Designing a minibinder against an AbiEii/AbiGii family protein

The target is a nucleotidyl transferase AbiEii/AbiGii toxin family protein from Schleiferilactobacillus harbinensis.

Target sequence: MQFRTFPQEQIIADKAVTLLQREEANTRAKDSYDLYALTTMEQKDWDWPSLRTAFAKTARKKGLPLPTLTELSDVLVRLKNSNALQSNWVRYQKEHEFARGIDYETVMGTIGDLLQRLINIGN

Starting binder sequence: MTLEELEKELEEVLDSLEKKEDFKEVYKKGKKLLEDIKKNVGDKEKAKEIANEAMVQYYENRDKREDDADFFYAAEDAGDLFYYFILLN

Folding the sequences together gives this model.
């Protein structure tokens, strides 16, 4: 019997749209960790065209206008400078050994690269 | 734990989701099922099939109740537990 499956690109897309919708209001450090971990795992080679498609469709479904690269840059600056998100990350690291050694700057840098790649059509 | 017992636990998870039980119970049942899957040494491929079905059901039910944030995140977090298990094993 063949497995039912959930599109793996949809997992990244859901979490990425949530992060952009909530911005500084997102108090869940786990969301940031998941985006970092899933996009840096050596075991996973994502199909980026499919991932961009899933992201765009999910954003449309949830009423999130896709930002321009300039708008994304502004969001990323606010997220990187958010004392609340930084504090949430430090607490997450204290609670979860697997997150220790991954500082907030590294996580947000990876998320920024991910979001740029999801928005950029790859011209 | 036998494969039959794991399949019964999966059915209990599915029933919990269908009955729209409290979000804490929905997550707790998923976490327990995954812990029991990890202890099953019999048929690893069948154990992954059970984990995959649980993952799919948690994500699909998350999407059915997007307006209930507690349930939405509980179902997402449970789905994530199974997804990471499948990905790493």
């Amino acid at each position: 019997m063949q497995f039912r499956t959930f599109p793996q690109e949809q997992i990244i897309a859901d979490k990425a749209v949530t992060l952009l919708q909530r911005e500084e209001a997102n108090t869940r450090a786990k969301d940031s960790y998941d985006l970092y971990a899933l996009t840096t795992m050596e075991q996973k080679d994502w199909d980026w065209p499919s991932l961009r498609t899933a992201f765009a469709k999910t954003a449309r479904k949830k009423g999130l206008p896709l930002p321009t690269l300039t708008e994304l840059s502004d969001v990323l600056v606010r997220l990187k400078n958010s004392n609340a998100l930084q504090s949430n990350w430090v607490r997450y690291q204290k609670e979860h050994e697997f997150a220790r050694g991954i500082d907030y700057e590294t996580v947000m840098g990876t998320i920024g690269d991910l979001l740029q790649r999801l928005i950029n059509i790859g011209n | 734990m036998t494969l039959e017992e794991l399949e019964k636990e999966l059915e209990e998870v599915l029933d919990s989701l269908e009955k729209k039980e409290d979000f804490k119970e929905v997550y707790k049942k998923g976490k327990k099922l995954l812990e029991d899957i990890k202890k099953n040494v019999g048929d690893k491929e069948k154990a992954k099939e059970i984990a995959n079905e649980a993952m799919v059901q948690y994500y699909e039910n998350r999407d059915k109740r997007e307006d209930d944030a507690d349930f939405f995140y509980a179902a997402e977090d449970a789905g994530d537990l199974f997804y990471y298990f499948i990905l790493l094993n």

Every structure and effect on binding described here is a computed prediction, plausible perhaps, but not measured.

What happens when the starting binder takes R62->Y in helix 3 and D77->E in helix 4? The pair is expected to hurt badly. Binder R62 originally forms a salt bridge with target D14, and binder D77 with target R28 and K30. The variant cannot be placed reliably on the target. Disrupted charge pairing is a likely cause, but this step cannot separate the substitutions, and both are dropped.

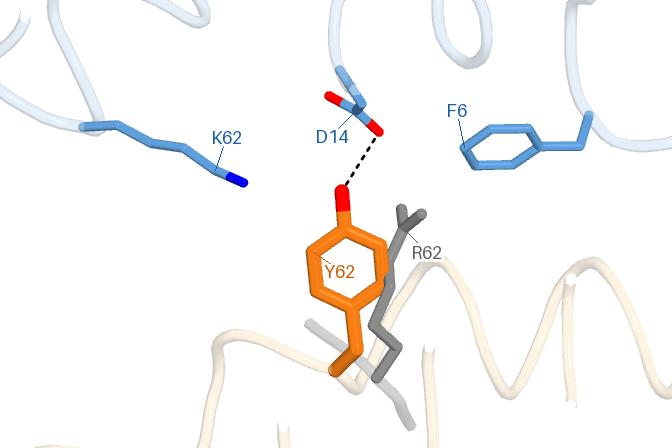
R62->Y near target F6, D14 and K62, with the old side chain gray, the new one orange and target residues blue. In every panel, a dashed line is a polar contact in that particular model; only those that persist from model to model count as bonds in the text.

How does the binder fare with E53->Y in helix 3 and E66->W in the following loop? It underperforms in silico. Position 53 trades a salt bridge with target R4 for packing against F3, while position 66 trades one with target K61 for contacts with T18, Q21 and R22. Elsewhere, contacts both appear and vanish, with binder V56 leaving target R4 and T5. The gains apparently fail to repay the losses, so the starting sequence remains the working design.

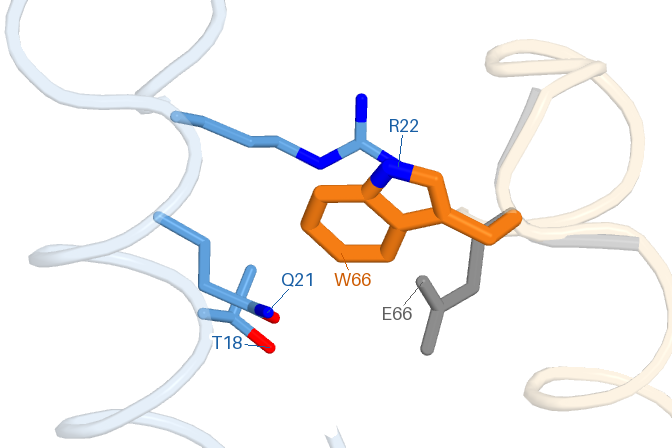
E66->W near target T18, Q21 and R22, with the old binder overlaid on the new pose.

What does E76->Q do in helix 4? It is strongly favored by the calculation. Binder E76 holds a negative charge close to another, target D31. Glutamine is similar in size but neutral, and only grazes target D14, K15, R28 and D31, so the benefit probably comes from relieving repulsion. The substitution enters the working design.

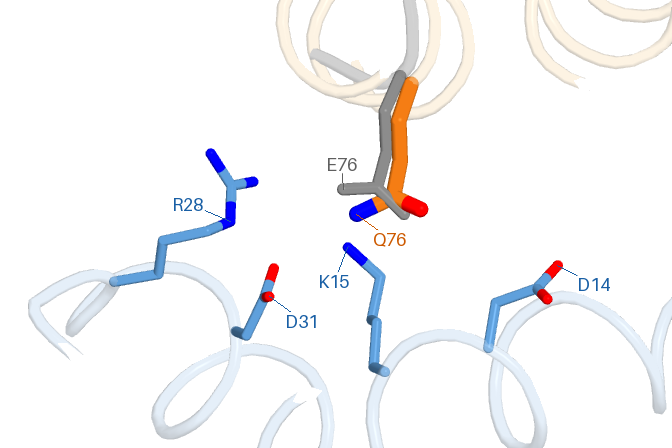
E76->Q near target D14, K15, R28 and D31.

Does the same exchange in helix 3, E60->Q, matter? It makes little difference in silico. In the working design, E60 has no lasting contact with the target, and glutamine merely brushes target R4. Binder E53 loses its salt bridge to that arginine without evident cost. The substitution is set aside.

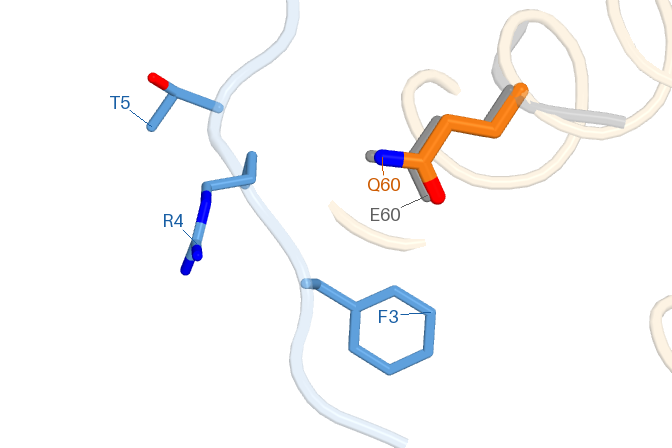
E60->Q near target F3, R4 and T5.

What follows from D77->E alone? It is expected to hurt severely and is discarded. Binder D77 pairs with target R28 and K30 and rests against K30, whereas the glutamate variant has no dependable docked position. Since the charge is unchanged, the extra side-chain length seems to be the problem. This substitution could explain the first step by itself, leaving the effect of R62->Y unknown.

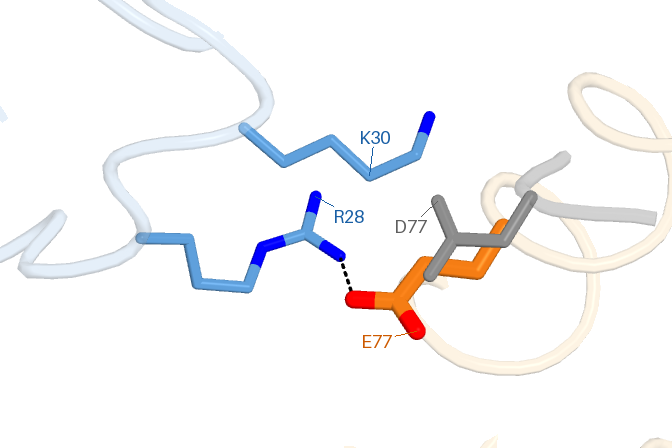
D77->E near target R28 and K30.

And what about an aromatic ring there, with D77->Y? The calculation strongly disfavors it. Tyrosine is bulky and lacks the charge to form aspartate's salt bridges with target R28 and K30, and no convincing complex emerges. The site appears to need a side chain both short and acidic, and the binder keeps D77.

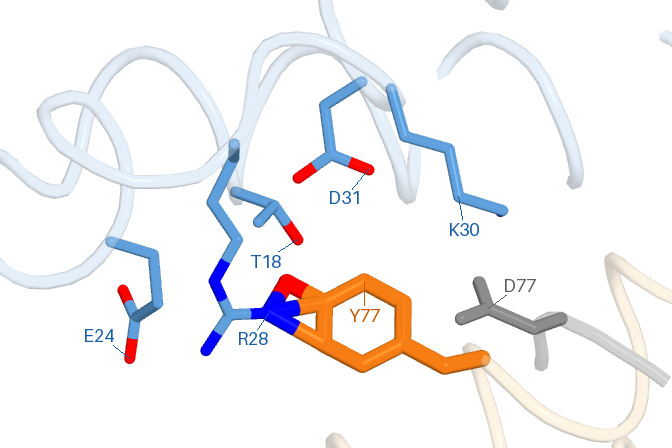
D77->Y near target R28, K30 and D31.

How does Y83->E in helix 4 compare with the working design? It underperforms in silico and is not kept. Binder Y83 hydrogen-bonds to target Q8 and lies against Q8, I11 and L38. Glutamate retains only the packing with Q8, presumably because a charged group is a poor partner for the two hydrophobic residues.

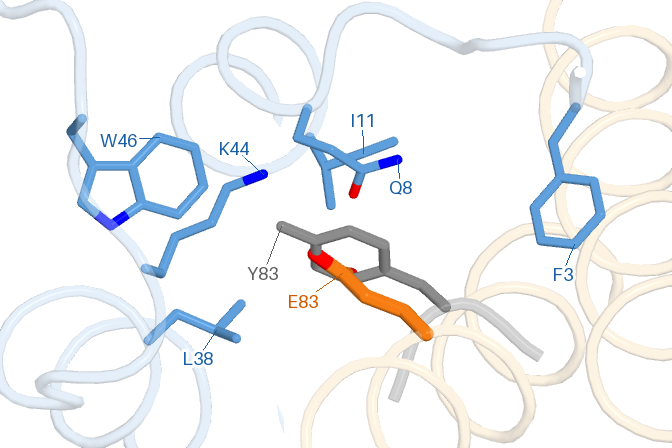
Y83->E near target Q8, I11 and L38.

What comes of combining E60->Q with Y84->F in helix 4? The combination is expected to hurt, and neither substitution is retained. Position 60 has no stable target partner before or after. Phenylalanine preserves the packing against target D34 and L38 but lacks the hydroxyl that hydrogen-bonds to D34. Because E60->Q alone changes little, that missing bond is the likeliest cause, although other contacts also shift.

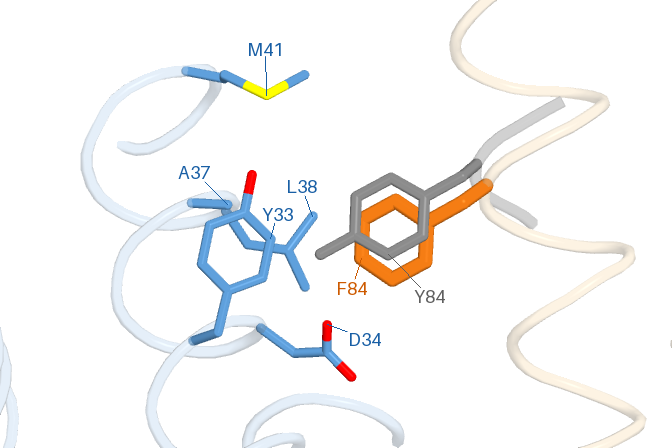
Y84->F near target D34, L38 and M41.

What is the effect of N52->S in helix 3? The calculation is essentially indifferent. Binder N52 only skims target Q2, F3 and R4, while serine sits against F3 and hydrogen-bonds to the R4 backbone. These added contacts bring no clear predicted advantage, so asparagine stays.

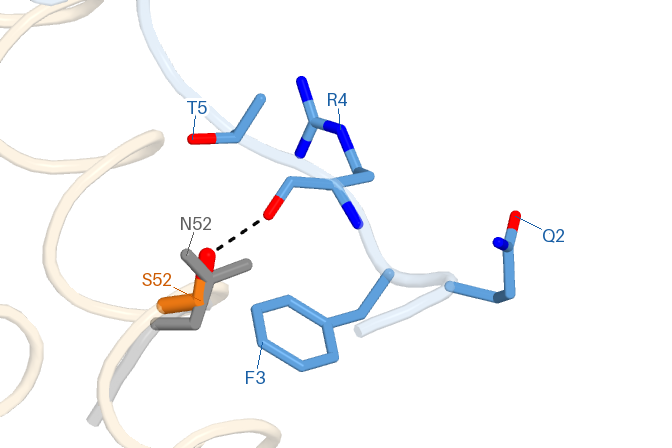
N52->S near target Q2, F3 and R4.

How does the neighboring substitution E53->I turn out? It performs about the same in silico and is not adopted. The salt bridge to target R4 disappears, and isoleucine finds no steady partner in its place. This suggests that the bridge contributes little.

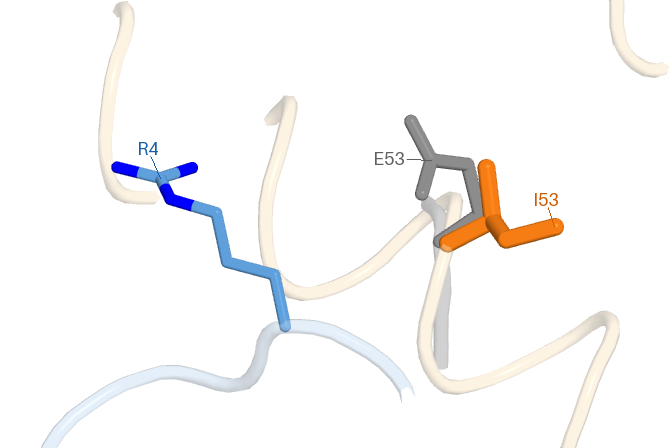
E53->I near target R4.

What if helix 4 takes Y73->D and D77->Q together? The pair is heavily disfavored by the calculation and is dropped. Binder Y73 hydrogen-bonds to target T18 and lies against T18 and R28, beside the salt bridges of binder D77. The variant yields no trustworthy pose. Losing the ring, losing the charge at 77, or both could be responsible.

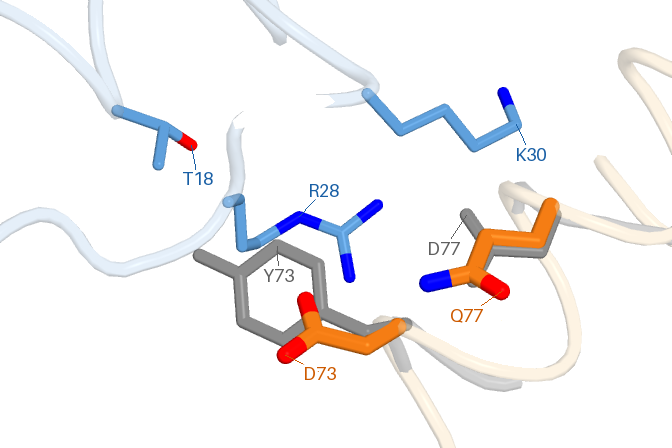
Y73->D and D77->Q near target T18, R28 and K30, with the variant overlaid on the earlier pose.

Where do Y59->A in helix 3 and Y84->S in helix 4 leave the binder? It underperforms by a wide margin in silico. Binder Y59 covers target F6 and I11, while binder Y84 engages target D34 and L38. Small side chains probably cannot fill those spaces, and the binder's placement becomes uncertain. Both tyrosines stay, though their separate contributions are unresolved.

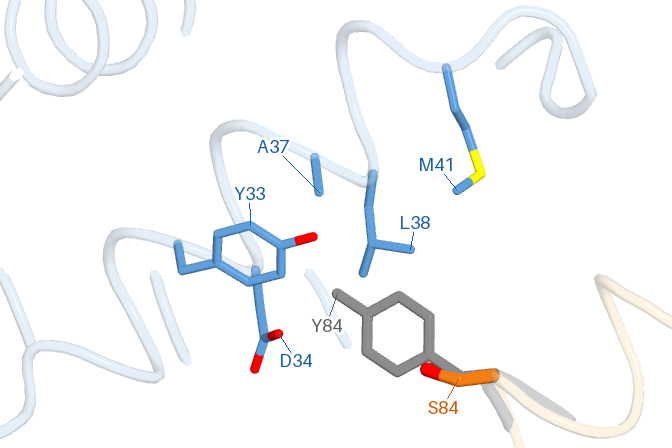
Y84->S near target D34, L38 and M41, with the variant overlaid on the earlier pose.

What results from N52->F with R62->Q, both in helix 3? They are expected to hurt greatly and are discarded. A large ring replaces an asparagine that hardly reaches the target, and glutamine removes the charge that pairs with target D14. No reliable complex is predicted. The lost salt bridge is a plausible cause, but so is crowding at position 52.

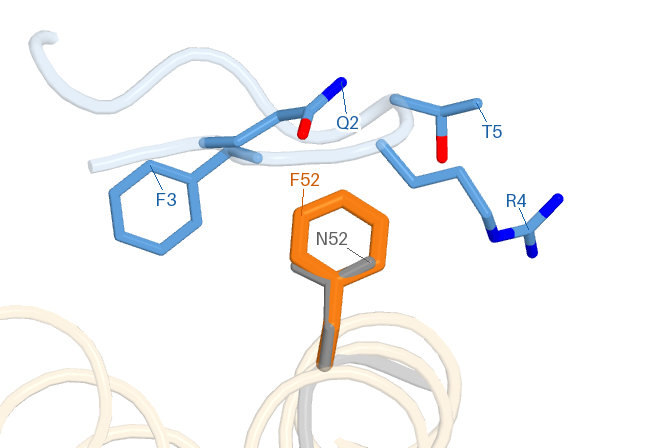
N52->F near target Q2, F3 and R4, with the variant overlaid on the earlier pose.

Does E53->Q change anything? It is roughly neutral in the calculation. Glutamine gives up the salt bridge with target R4 and makes only glancing contact with F3. As with isoleucine, the bridge looks dispensable, and the working design is unchanged.

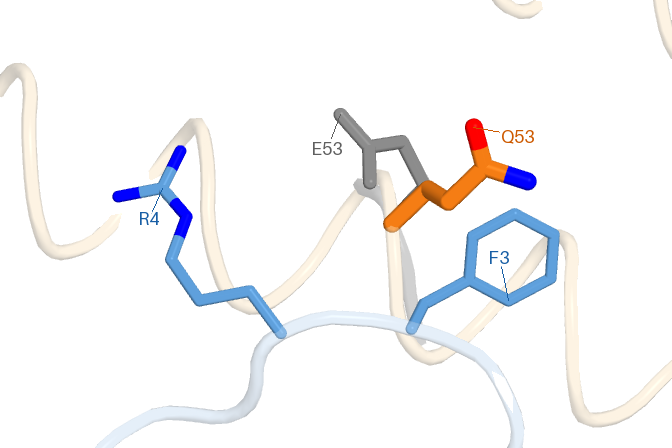
E53->Q near target F3 and R4.

What happens when Q57->V accompanies E60->Q in helix 3? The pair outperforms the working design in silico, and both are carried forward. Position 57 has no steady target contact either way, and position 60 goes from none to lightly touching target T5 and F6. Elsewhere, binder D63 moves from a like-charge encounter with target D14 to a salt bridge with target K61, which binder E66 gives up. Binder R62 gains packing against target F6, and binder Q76 against target K15. The benefit may therefore be indirect. Since E60->Q alone is neutral, either valine or the combination seems responsible.

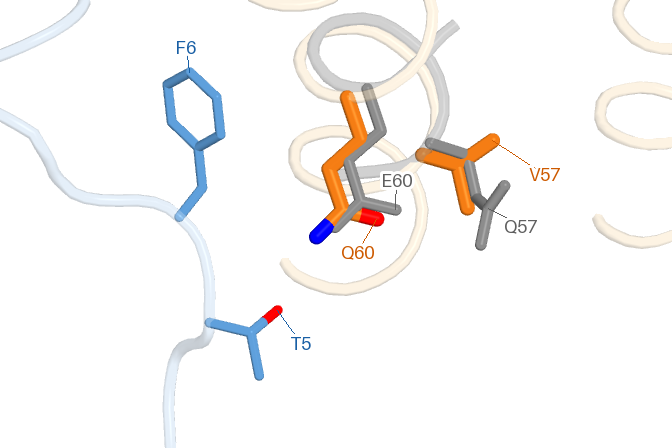
E60->Q and Q57->V near target T5 and F6.

How does this working design respond to N61->E in helix 3 plus Y84->F? The variant is strongly disfavored by the calculation and is set aside. Neither residue at 61 holds a target contact, and phenylalanine again keeps its packing but loses the hydrogen bond to target D34. The contacts just gained by binder R62, D63 and Q76 also vanish. The hydroxyl is again a suspect, though the added negative charge may contribute.

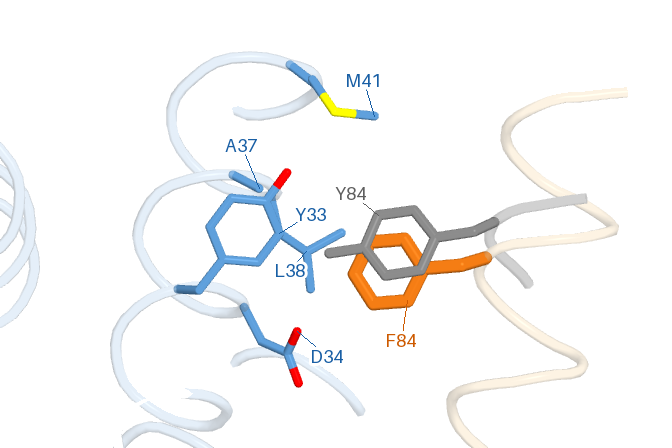
Y84->F near target D34, L38 and M41.

What does D80->W do in helix 4? It is expected to hurt badly and is not kept. Binder D80 forms salt bridges with target K15 and K30 despite lying near target D34. With tryptophan there is no credible docking arrangement, probably because a large neutral ring cannot replace a small acid between two lysines.

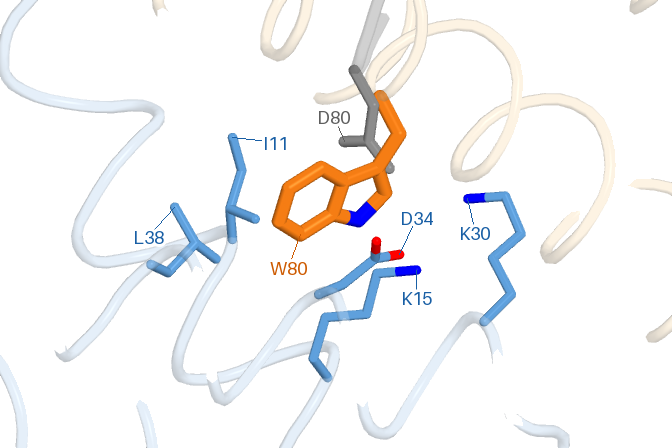
D80->W near target K15, K30 and D34.

The best design overall carries Q57->V, E60->Q and E76->Q. It far outperforms the starting binder in silico, and its interface is predicted with confidence.

Final binder sequence: MTLEELEKELEEVLDSLEKKEDFKEVYKKGKKLLEDIKKNVGDKEKAKEIANEAMVVYYQNRDKREDDADFFYAAQDAGDLFYYFILLN

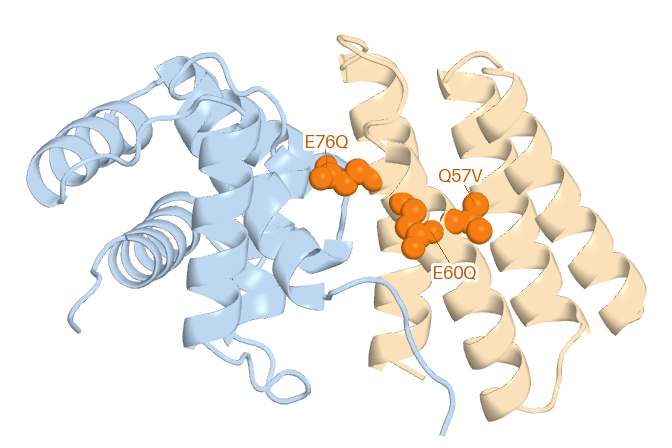
The whole final complex, with the target pale blue, the binder pale orange and the side chains from Q57->V, E60->Q and E76->Q as orange spheres.

The predictions favor a binder with carefully placed charges on helix 4: aspartate at 77 for target R28 and K30, aspartate at 80 for target K15 and K30, and neutral glutamine at 76 near target D31. They also favor tyrosine at 83 against target Q8, I11 and L38. Paired substitutions give less direct support for binder Y84 and its hydroxyl at target D34, binder Y59 over target F6 and I11, binder Y73 at target T18 and R28, and binder R62 opposite target D14. Valine at 57 and glutamine at 60 are favored together, while position 52 tolerates serine and position 53 tolerates isoleucine or glutamine.

The predictions argue against glutamate at binder positions 76 and 83, larger side chains at 77 and 80, and shrinking the interface tyrosines. Removing a poorly placed charge is expected to do more here than simply adding contacts.